# Substitutions in an antibody Fv against a LigA-related protein

The target is a DNA ligase LigA-related protein from *Heyndrickxia sporothermodurans*, and the sequence used may be one domain of it. Its binding site is mostly helical, with charged, polar and hydrophobic patches.

Target sequence: MKSPDEIKTLIKRRRRQLTVHSFGYYRLNDNIIDDHTFDKWSNELVQLQQEYPELAKQVELHEYFESFDGSTGFDLPTHLPWVADVWYKLKRYMKEEV

Starting Fv: VH: EVQLVQSGAEVKKPGASVKVSCKASGYTFTYYNIYWVRQAPGQGLEWIGEIETFDGYTNFNEKFKSRATLTVDTSTSTAYLELSSLRSEDTAVYYCARFGSFSYWGQGTLVTVSS VL: DIQMTQSPSSLSASVGDRVTITCKASQNINRLLAWFQQKPGKAPKGLIYSASKLQSGVPSRFSGSGSGTDFTLTISSLQPEDFATYYCQQDFGSTSTFGQGTKVEIK

Here is the predicted structure of the unmutated complex.
Amino acid sequence: MKSPDEIKTLIKRRRRQLTVHSFGYYRLNDNIIDDHTFDKWSNELVQLQQEYPELAKQVELHEYFESFDGSTGFDLPTHLPWVADVWYKLKRYMKEEV
Amino acid sequence: EVQLVQSGAEVKKPGASVKVSCKASGYTFTYYNIYWVRQAPGQGLEWIGEIETFDGYTNFNEKFKSRATLTVDTSTSTAYLELSSLRSEDTAVYYCARFGSFSYWGQGTLVTVSS
Amino acid sequence: DIQMTQSPSSLSASVGDRVTITCKASQNINRLLAWFQQKPGKAPKGLIYSASKLQSGVPSRFSGSGSGTDFTLTISSLQPEDFATYYCQQDFGSTSTFGQGTKVEIK
Repeated sequence: MKSPDEIKTLIKRRRRQLTVHSFGYYRLNDNIIDDHTFDKWSNELVQLQQEYPELAKQVELHEYFESFDGSTGFDLPTHLPWVADVWYKLKRYMKEEV
Repeated sequence: EVQLVQSGAEVKKPGASVKVSCKASGYTFTYYNIYWVRQAPGQGLEWIGEIETFDGYTNFNEKFKSRATLTVDTSTSTAYLELSSLRSEDTAVYYCARFGSFSYWGQGTLVTVSS
Repeated sequence: DIQMTQSPSSLSASVGDRVTITCKASQNINRLLAWFQQKPGKAPKGLIYSASKLQSGVPSRFSGSGSGTDFTLTISSLQPEDFATYYCQQDFGSTSTFGQGTKVEIK
């Protein structure tokens, strides 16, 4: 039902989300989302990558996620420069709403 | 405190549409999905769909996909369910909910579909 | 679509009884399984999330176990306020599905 482009967009979104929130959790001991949400996104991404392996290979961060089984975000590429930037933008948004 | 407050009861004729609102308060609305669940009289809980409130990404129960629309207005922290082409079997209490390490349910909205 | 099957559909029990309700998923859902309690005329109330984690304010007589496809809700000593209908819910990935419910009645 979903087009190849829609599938790739979702894979990209989940890879980026899991990386950003792993940065907060492992580098800062801080959370924006709860563990339920993280696990749900992790399970969905693993399922998408198993169902559409050829599309998953075309999406950014593939080298970091090809062995991702949803068990932990510890080894995700939280060192990439854009990750911290996105995290702090999300924290600023959350602070201004609270 | 977290609250999900829904719009009031609706009475509709077959073939009409209904739009139920769910206003959230007490938490950061854009960080949590809103789920829509219904319960027909004397029946169990049936998931309709869910929406990621940050960007409006939706997933649906295939049963409802052709007739249900989920939207959000982040400026008012309000989620909406619209169900079209109503039938008598759509008579139910419609709930919005937030699930996770905490669960919160709206009070429910009775939608009655009768000729 | 992931189907959730609860057993039993109903049961009768006395205050003080140990009650066990099971839920089976049609495929692996890891631990993304929640339990809800519902009394007539009220919205459901969360009891357990992530298969075994107790929600805040829920009495410790409630417990959950399982992973994969087989899950259990246990009430160690049934109280008068526990007579209700119980639902399991999977929230594994892109879909969510409820079991058909288990009605716990006074014997």

Numbering is sequential along each chain. Binder residues carry a VH or VL label, and unlabelled residues belong to the target. All structures and outcomes here were computed, and none was measured in the lab.

In the starting model, VH reached the target's basic R13 and R14 and its hydrophobic I32, Y93 and M94, while VL lay along the helix from H36 to E44. A script chose the substitutions, making each mutant from the running best, initially the starting Fv.

## VH Y31T, VH G100L and VL L32I

VH Y31 rested against I32 and M94 and hydrogen-bonded to the L90 backbone. VH G100 grazed D34 and H36, and VL L32 lay against H36 and D39.

Adding these substitutions was predicted to make binding much weaker. The mutant could not be placed reliably on the target, so its contacts offered no explanation.

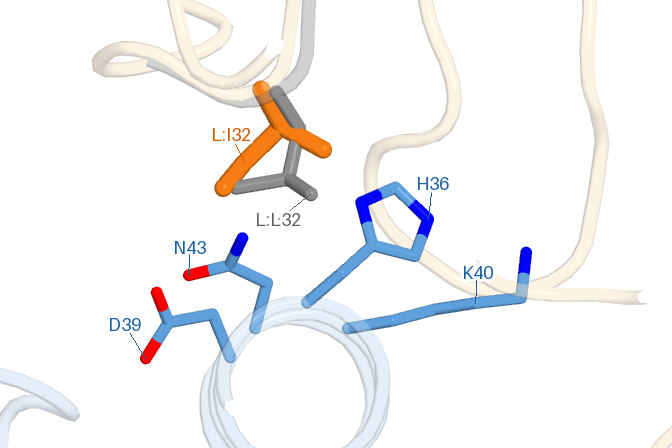
VL L32I laid onto the earlier design's pose near H36, D39, K40 and N43, with the old side chain gray, the new one orange and target residues blue. Here and below, any dashes link polar atoms that lie close in one sampled model; a bond that most other predictions lack is treated as absent in the text.

## VH N33I

VH N33, in CDR-H1, had only marginal contact with K40.

This variant's predicted engagement with the target intensified, and it became the running best. The isoleucine settled against K40, and VH F54 gained contact with M94. Lysine has a long hydrocarbon stem, which may suit a nonpolar neighbor better than an amide.

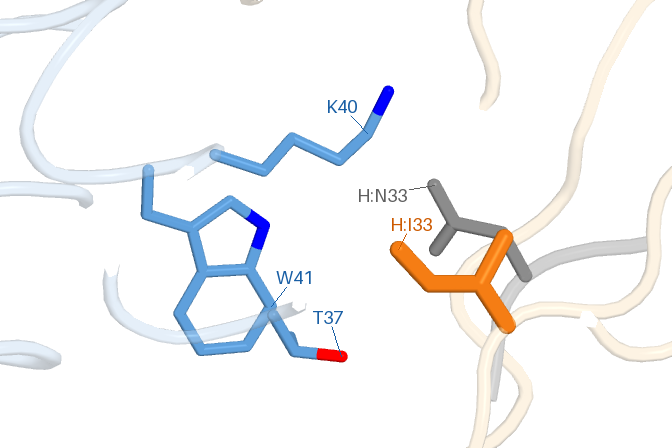
VH N33I with the target's T37, K40 and W41.

## VH E52F, VH Y57S and VL N30I

VH E52 formed salt bridges with R13 and R14, hydrogen-bonded to Q17 and W41, and leaned on W41. VH Y57 covered L10 and R13, and VL N30 hydrogen-bonded to N43.

The predicted effect on binding was strongly unfavorable, and no dependable pose emerged. Removing the acid beside the arginines was a plausible cause, but the other substitutions also removed useful chemistry.

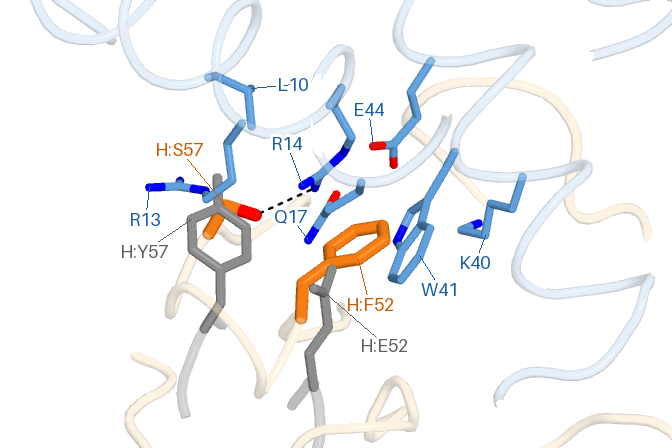
VH E52F and VH Y57S with the target's L10, R13, R14, Q17, W41 and nearby residues.

## VH Y31K

In the running best, VH Y31 lay against I32 and M94 and hydrogen-bonded to K91.

Carrying VH Y31K, the Fv was predicted to be a weaker binder. The lysine touched I32 and I33 but neither M94 nor K91, and VL K53 lost a salt bridge with D35. In this background, a flexible cation may have been a poor replacement for the ring.

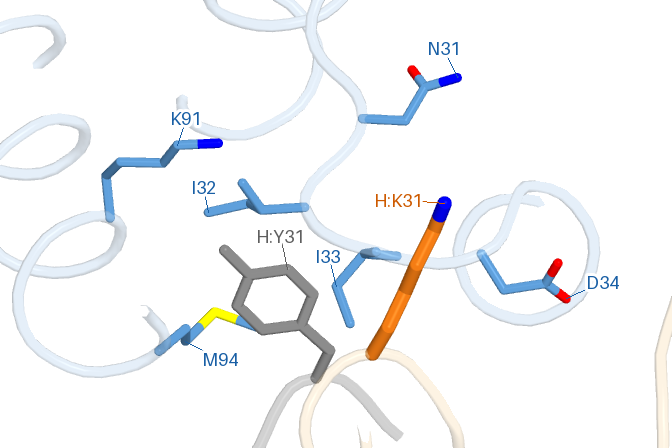
VH Y31K with the target's I32, I33, K91 and M94 among the surrounding residues.

## VL G93T

VL G93, in CDR-L3, hydrogen-bonded to K40 through its backbone.

With VL G93T, modelled binding appeared greatly diminished. The backbone bond survived, but neighboring VL S94 lost contact with E44. A branched side chain may have disturbed the loop, although that small contact change hardly explained so large a drop.

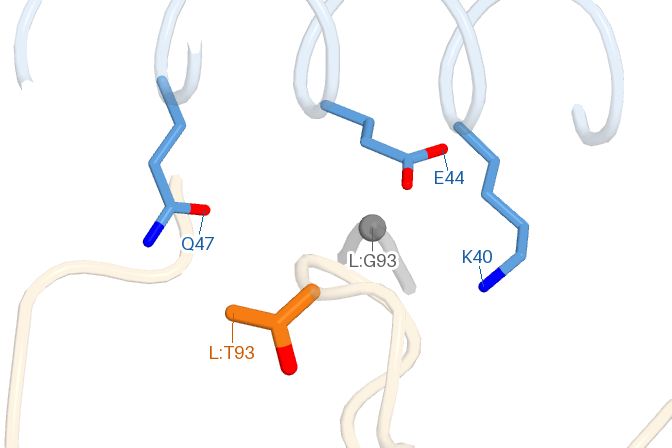
VL G93T with the target's K40, E44 and Q47.

## VH T30L, VH Y31M, VH F54I and VL G93T

VH T30 touched M94, VH Y31 contacted I32, M94 and K91, and VH F54 rested on L90, Y93 and M94. VL G93 had its backbone bond to K40.

Together, these substitutions were expected to tighten binding, and all were carried forward. VH L30 met Y93, VH M31 kept I32 and M94, and VH I54 only brushed R13 and L90. VL T93 kept the backbone bond and now lay against N43 and E44, while VL S94 again lost E44.

The flexible nonpolar side chains may have suited the hydrophobic patch, but no single substitution could be credited. VL G93T had been costly alone, so its effect seemed to depend on context.

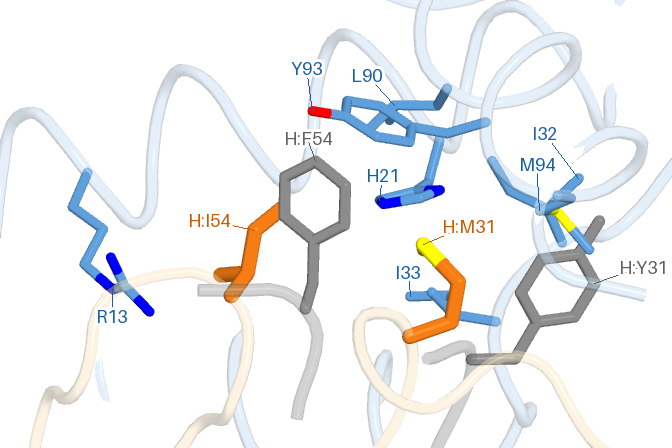
VH Y31M and VH F54I with the target's I32, L90, Y93, M94 and nearby residues.

## VH D55G, VL D91E and VL S94T

VH D55 formed a salt bridge with R13. VL D91 sat against H36 and K40, hydrogen-bonding to the histidine and pairing with the lysine's charge. VL S94 skimmed E44.

This mutant's predicted engagement with the target faded. VH G55 could not form a salt bridge, and VL E91 kept only the H36 hydrogen bond. VL T94 gained contact with E44, and other contacts shifted both ways. The lost charge pairs probably outweighed the gains.

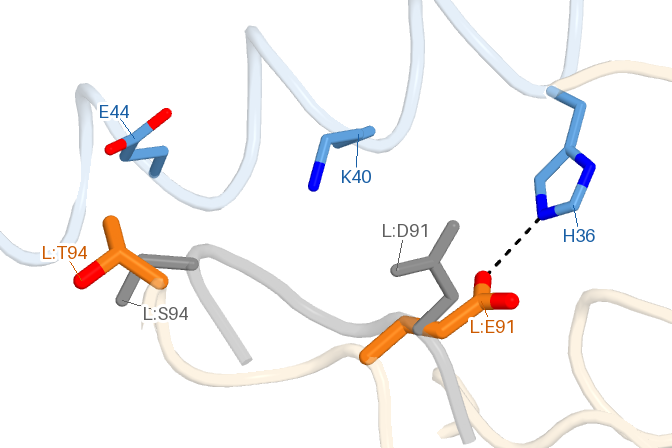
VL D91E and VL S94T with the target's H36, K40 and E44.

## VH M31R

VH M31 nestled against I32 and M94.

The computed effect of VH M31R on binding was unfavorable. The arginine kept those contacts and added hydrogen bonds to the N31 and I32 backbones, but found no salt bridge. Elsewhere, VH T28 lost M94 and VH K65 came near the like-charged K2. An unpaired charge may have cost more here than the new bonds returned.

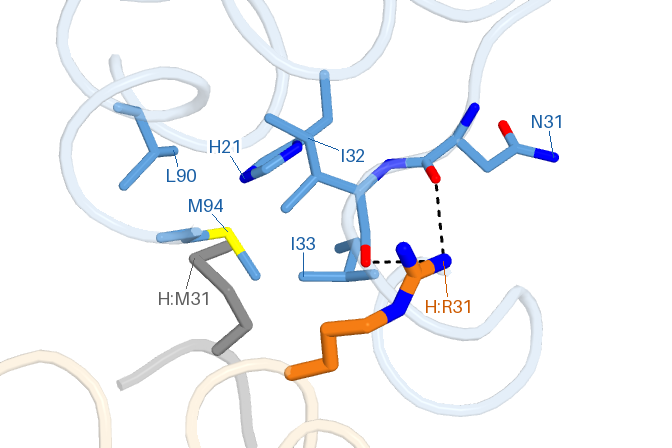
VH M31R with the target's N31, I32, M94 and nearby residues.

## VL N30Q

VL N30, in CDR-L1, hydrogen-bonded to N43.

Carrying VL N30Q, the Fv was expected to bind more weakly than the running best. Glutamine made the same hydrogen bond, so the contacts did not explain the result. The longer side chain may have been costlier to hold still.

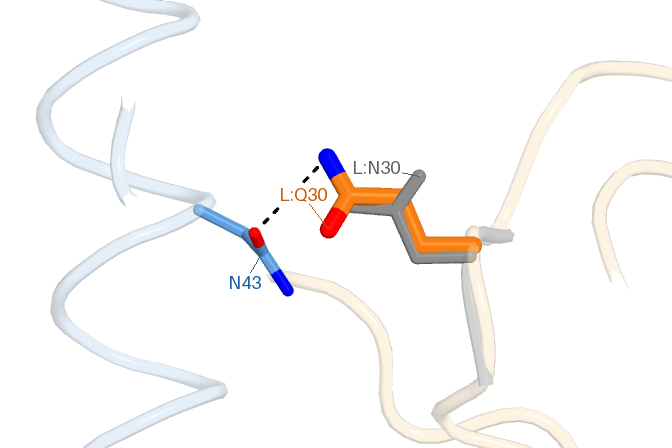
VL N30Q with the target's N43.

## VH G100L

VH G100, in CDR-H3, lay just within reach of D34 and H36.

In the presence of VH G100L, predicted binding fell sharply. The leucine pressed against both residues, but it may have crowded a polar spot or restricted a loop that needed glycine's flexibility. It could also have contributed to the first mutant's result.

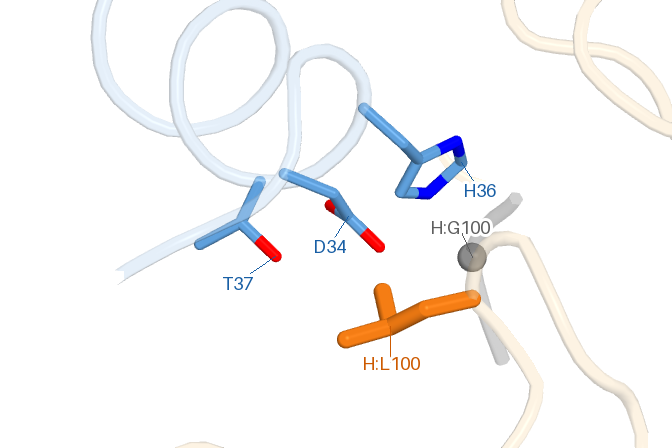
VH G100L with the target's D34, H36 and T37.

## VH M31R, VH E50D and VL T93S

VH M31 contacted I32 and M94, and VH E50 formed a salt bridge with K40. VL T93 lay against N43 and E44, its backbone bonded to K40.

Adding this set was predicted to make binding tighter, and it became the running best. VH R31 kept the hydrophobic contacts, bonded to the N31 and I32 backbones, and this time formed salt bridges with D30 and E96, despite the nearby positive K91. The shorter VH D50 gave up the K40 salt bridge. VL S93 kept K40 and E44 and added a hydrogen bond to Q47, while VH I54 gained contact with L90 and Y93.

Finding acidic partners may have helped the arginine, but this mutant could not separate the contributions.

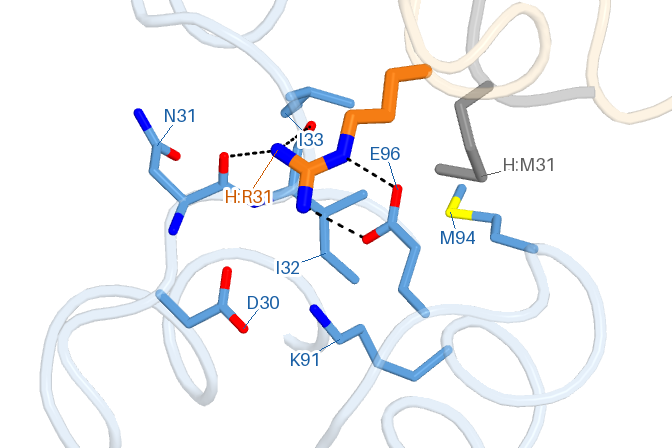
VH M31R with the target's D30, N31, I32, K91, M94 and E96.

## VL S93T

VL S93 touched E44 and hydrogen-bonded to Q47 and, through its backbone, to K40.

The variant's predicted engagement with the target faded markedly. Threonine lay against N43 and E44 but made neither hydrogen bond. Its extra methyl group probably upset the local geometry in this background, which supported a real contribution from the serine.

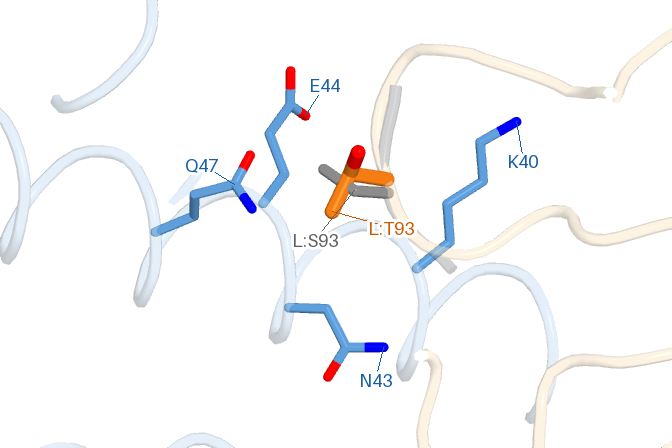
VL S93T with the target's K40, N43, E44 and Q47.

## VH I33V, VH E52D, VH F99L and VL D91S

VH I33 now only brushed T37, K40 and W41, and VH F99 grazed D34 and H36. VH E52 engaged R13, R14 and W41, while VL D91 held H36 and K40.

The modelled effect on binding was strongly unfavorable, and the mutant had no trustworthy placement. Shortening one salt-bridging acid and removing the other may have been responsible, though neither change was isolated.

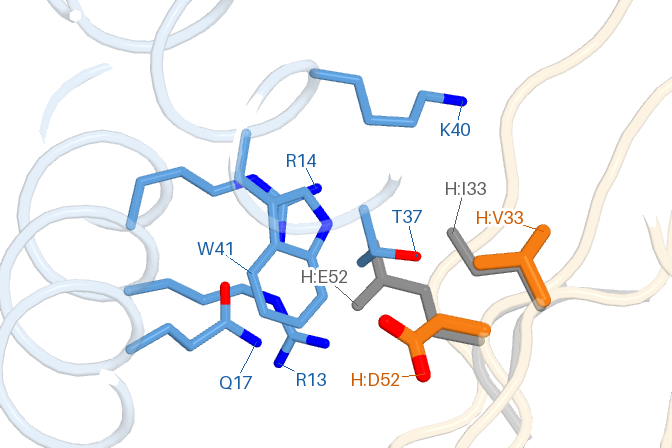
VH E52D and VH I33V laid onto the earlier design's pose near the target's R13, R14, Q17, T37, K40 and W41.

## VH R31K

VH R31 paired with D30 and E96, bonded to the N31 and I32 backbones, and touched I32 and M94, with K91 close by.

Carrying VH R31K, the Fv was predicted to bind about as well as the running best, which stayed in place. Lysine contacted only I32 and I33, while VH I54 picked up M94. The arginine's polar network was therefore probably worth less than it looked.

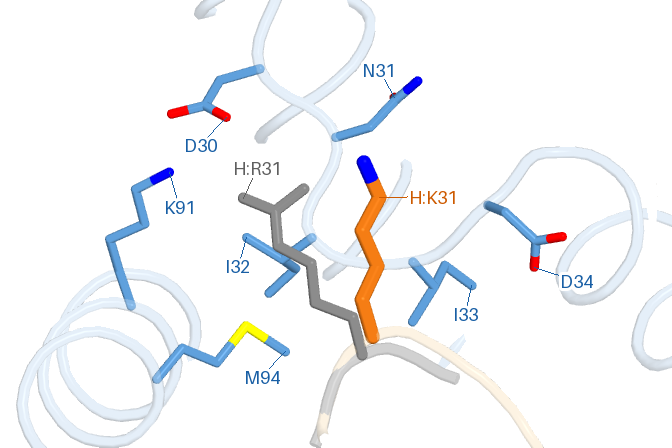
VH R31K with the target's D30, N31, I32, I33, K91 and M94.

## VH L30I, VL D91Q and VL S93E

VH L30 rested on Y93 and M94. VL D91 engaged H36 and K40, and VL S93 contacted K40, E44 and Q47.

With these substitutions, computed binding appeared much diminished. VH I30 kept its contacts, but VL Q91 merely touched H36 and VL E93 retained only the Q47 bond. VH D50 gained a salt bridge with K40, while VH E52 lost its bridge to R13. The loosened CDR-L3 hold on K40 was a likely contributor.

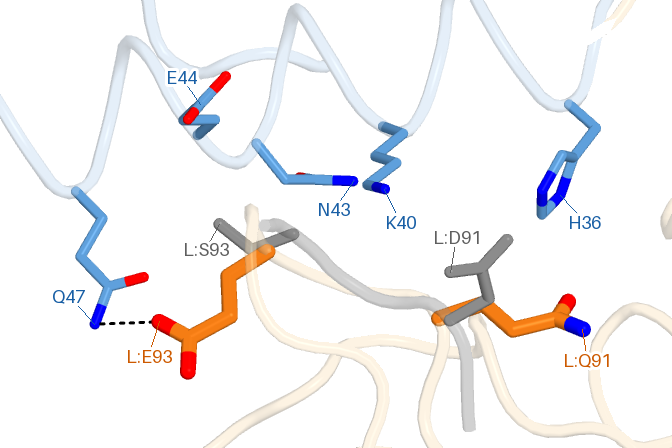
VL S93E and VL D91Q with the target's H36, K40, N43, E44 and Q47.

## VH L30A, VH F99I and VL L32W

VH L30 contacted Y93 and M94, VH F99 skimmed D34 and H36, and VL L32 lay against D39 and K40.

Adding these substitutions was expected to weaken binding. VH A30 kept only M94, VH I99 grazed H36, and VL W32 traded K40 for N43. VH E52 also lost its R13 salt bridge, and VH I54 lost Y93. The bulky tryptophan may have shifted the Fv, though the smaller VH side chains could also have mattered.

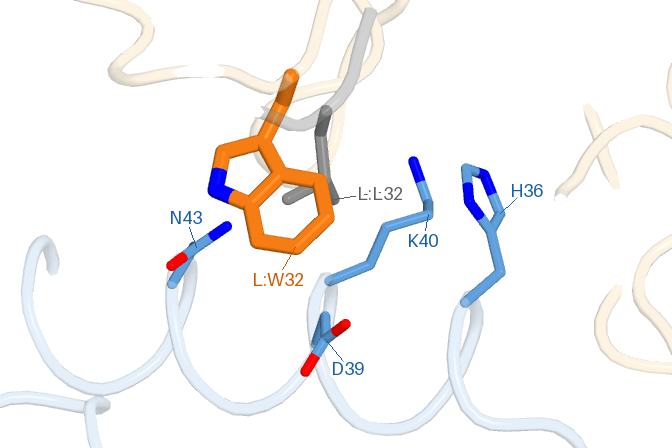
VL L32W with the target's H36, D39, K40 and N43.

## VH F99Y

VH F99 made only glancing contact with D34 and H36.

This variant's predicted engagement with the target dropped steeply. Tyrosine reached H36, T37 and K40, but VH E52 lost its R13 salt bridge, VH R31 lost M94 and VH I54 lost Y93. Accommodating the hydroxyl may have moved the Fv away from better contacts.

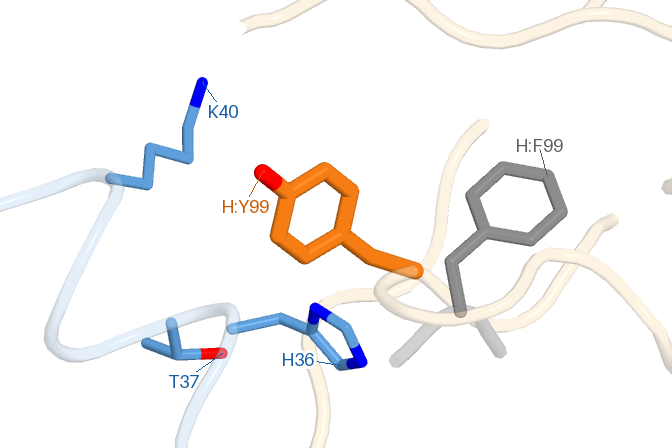
VH F99Y with the target's H36, T37 and K40.

## VH L30A, VH I33L and VL D91A

VH L30 lay against Y93 and M94, VH I33 brushed T37, K40 and W41, and VL D91 bonded to H36 and K40.

The predicted effect on binding was strongly unfavorable. VH A30 kept both contacts and VH L33 remained peripheral, but VL A91 lost the hydrogen bond and salt bridge. Nearby, VL F92 lost its backbone bond to N43 and VL S93 lost E44. Removing the aspartate was the likeliest cause, although it was not tested alone.

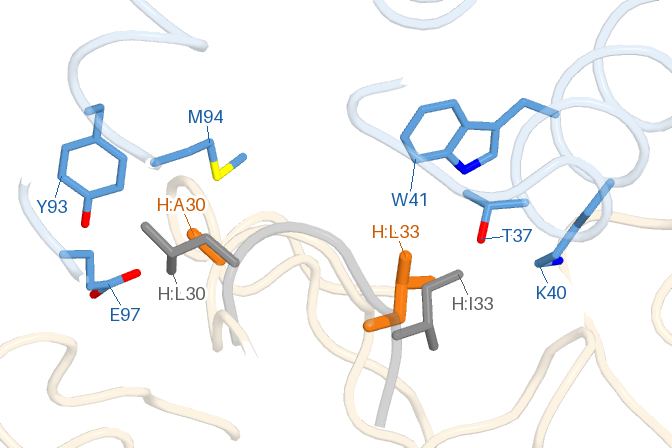
VH L30A and VH I33L with the target's T37, K40, W41, Y93, M94 and E97.

## The overall best design

The best design came from the mutant combining VH M31R, VH E50D and VL T93S. It differed from the start by VH T30L, VH Y31R, VH N33I, VH E50D, VH F54I and VL G93S. It was predicted to bind far better than the starting Fv, with a confidently modelled interface.

Its sequence: VH: EVQLVQSGAEVKKPGASVKVSCKASGYTFLRYIIYWVRQAPGQGLEWIGDIETIDGYTNFNEKFKSRATLTVDTSTSTAYLELSSLRSEDTAVYYCARFGSFSYWGQGTLVTVSS VL: DIQMTQSPSSLSASVGDRVTITCKASQNINRLLAWFQQKPGKAPKGLIYSASKLQSGVPSRFSGSGSGTDFTLTISSLQPEDFATYYCQQDFSSTSTFGQGTKVEIK

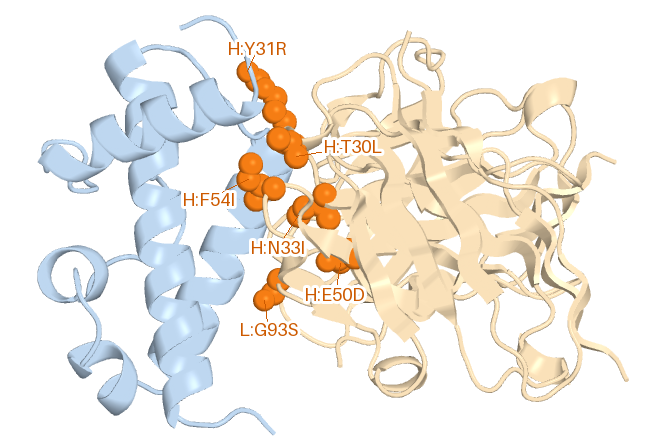
The whole final complex, with the target pale blue, the binder pale orange and side chains that differ from the start as orange spheres.

## What this target wants from a binder

The predictions favored acids facing the target's basic residues: VH E52 and VH D55 at the R13 and R14 patch, and VL D91 at H36 and K40. Every mutant that altered one of these fared worse, though always with other substitutions present. The VH E50 salt bridge seemed dispensable.

Nonpolar side chains were favored around them, with VH L30 and VH I54 on the patch formed by L90, Y93 and M94, VH Y57 on L10, and VH I33 near K40. VH position 31 suited a long side chain reaching I32, with arginine and lysine comparable in the best background. Along the target's N43 to Q47 stretch, the models preferred the short polar VL N30 and VL S93.

The predictions argued against leucine at VH G100, tyrosine at VH F99 and, in the best background, threonine at VL S93. The first two added local contact yet lowered predicted binding, so filling space counted for less than preserving the fit of the whole interface.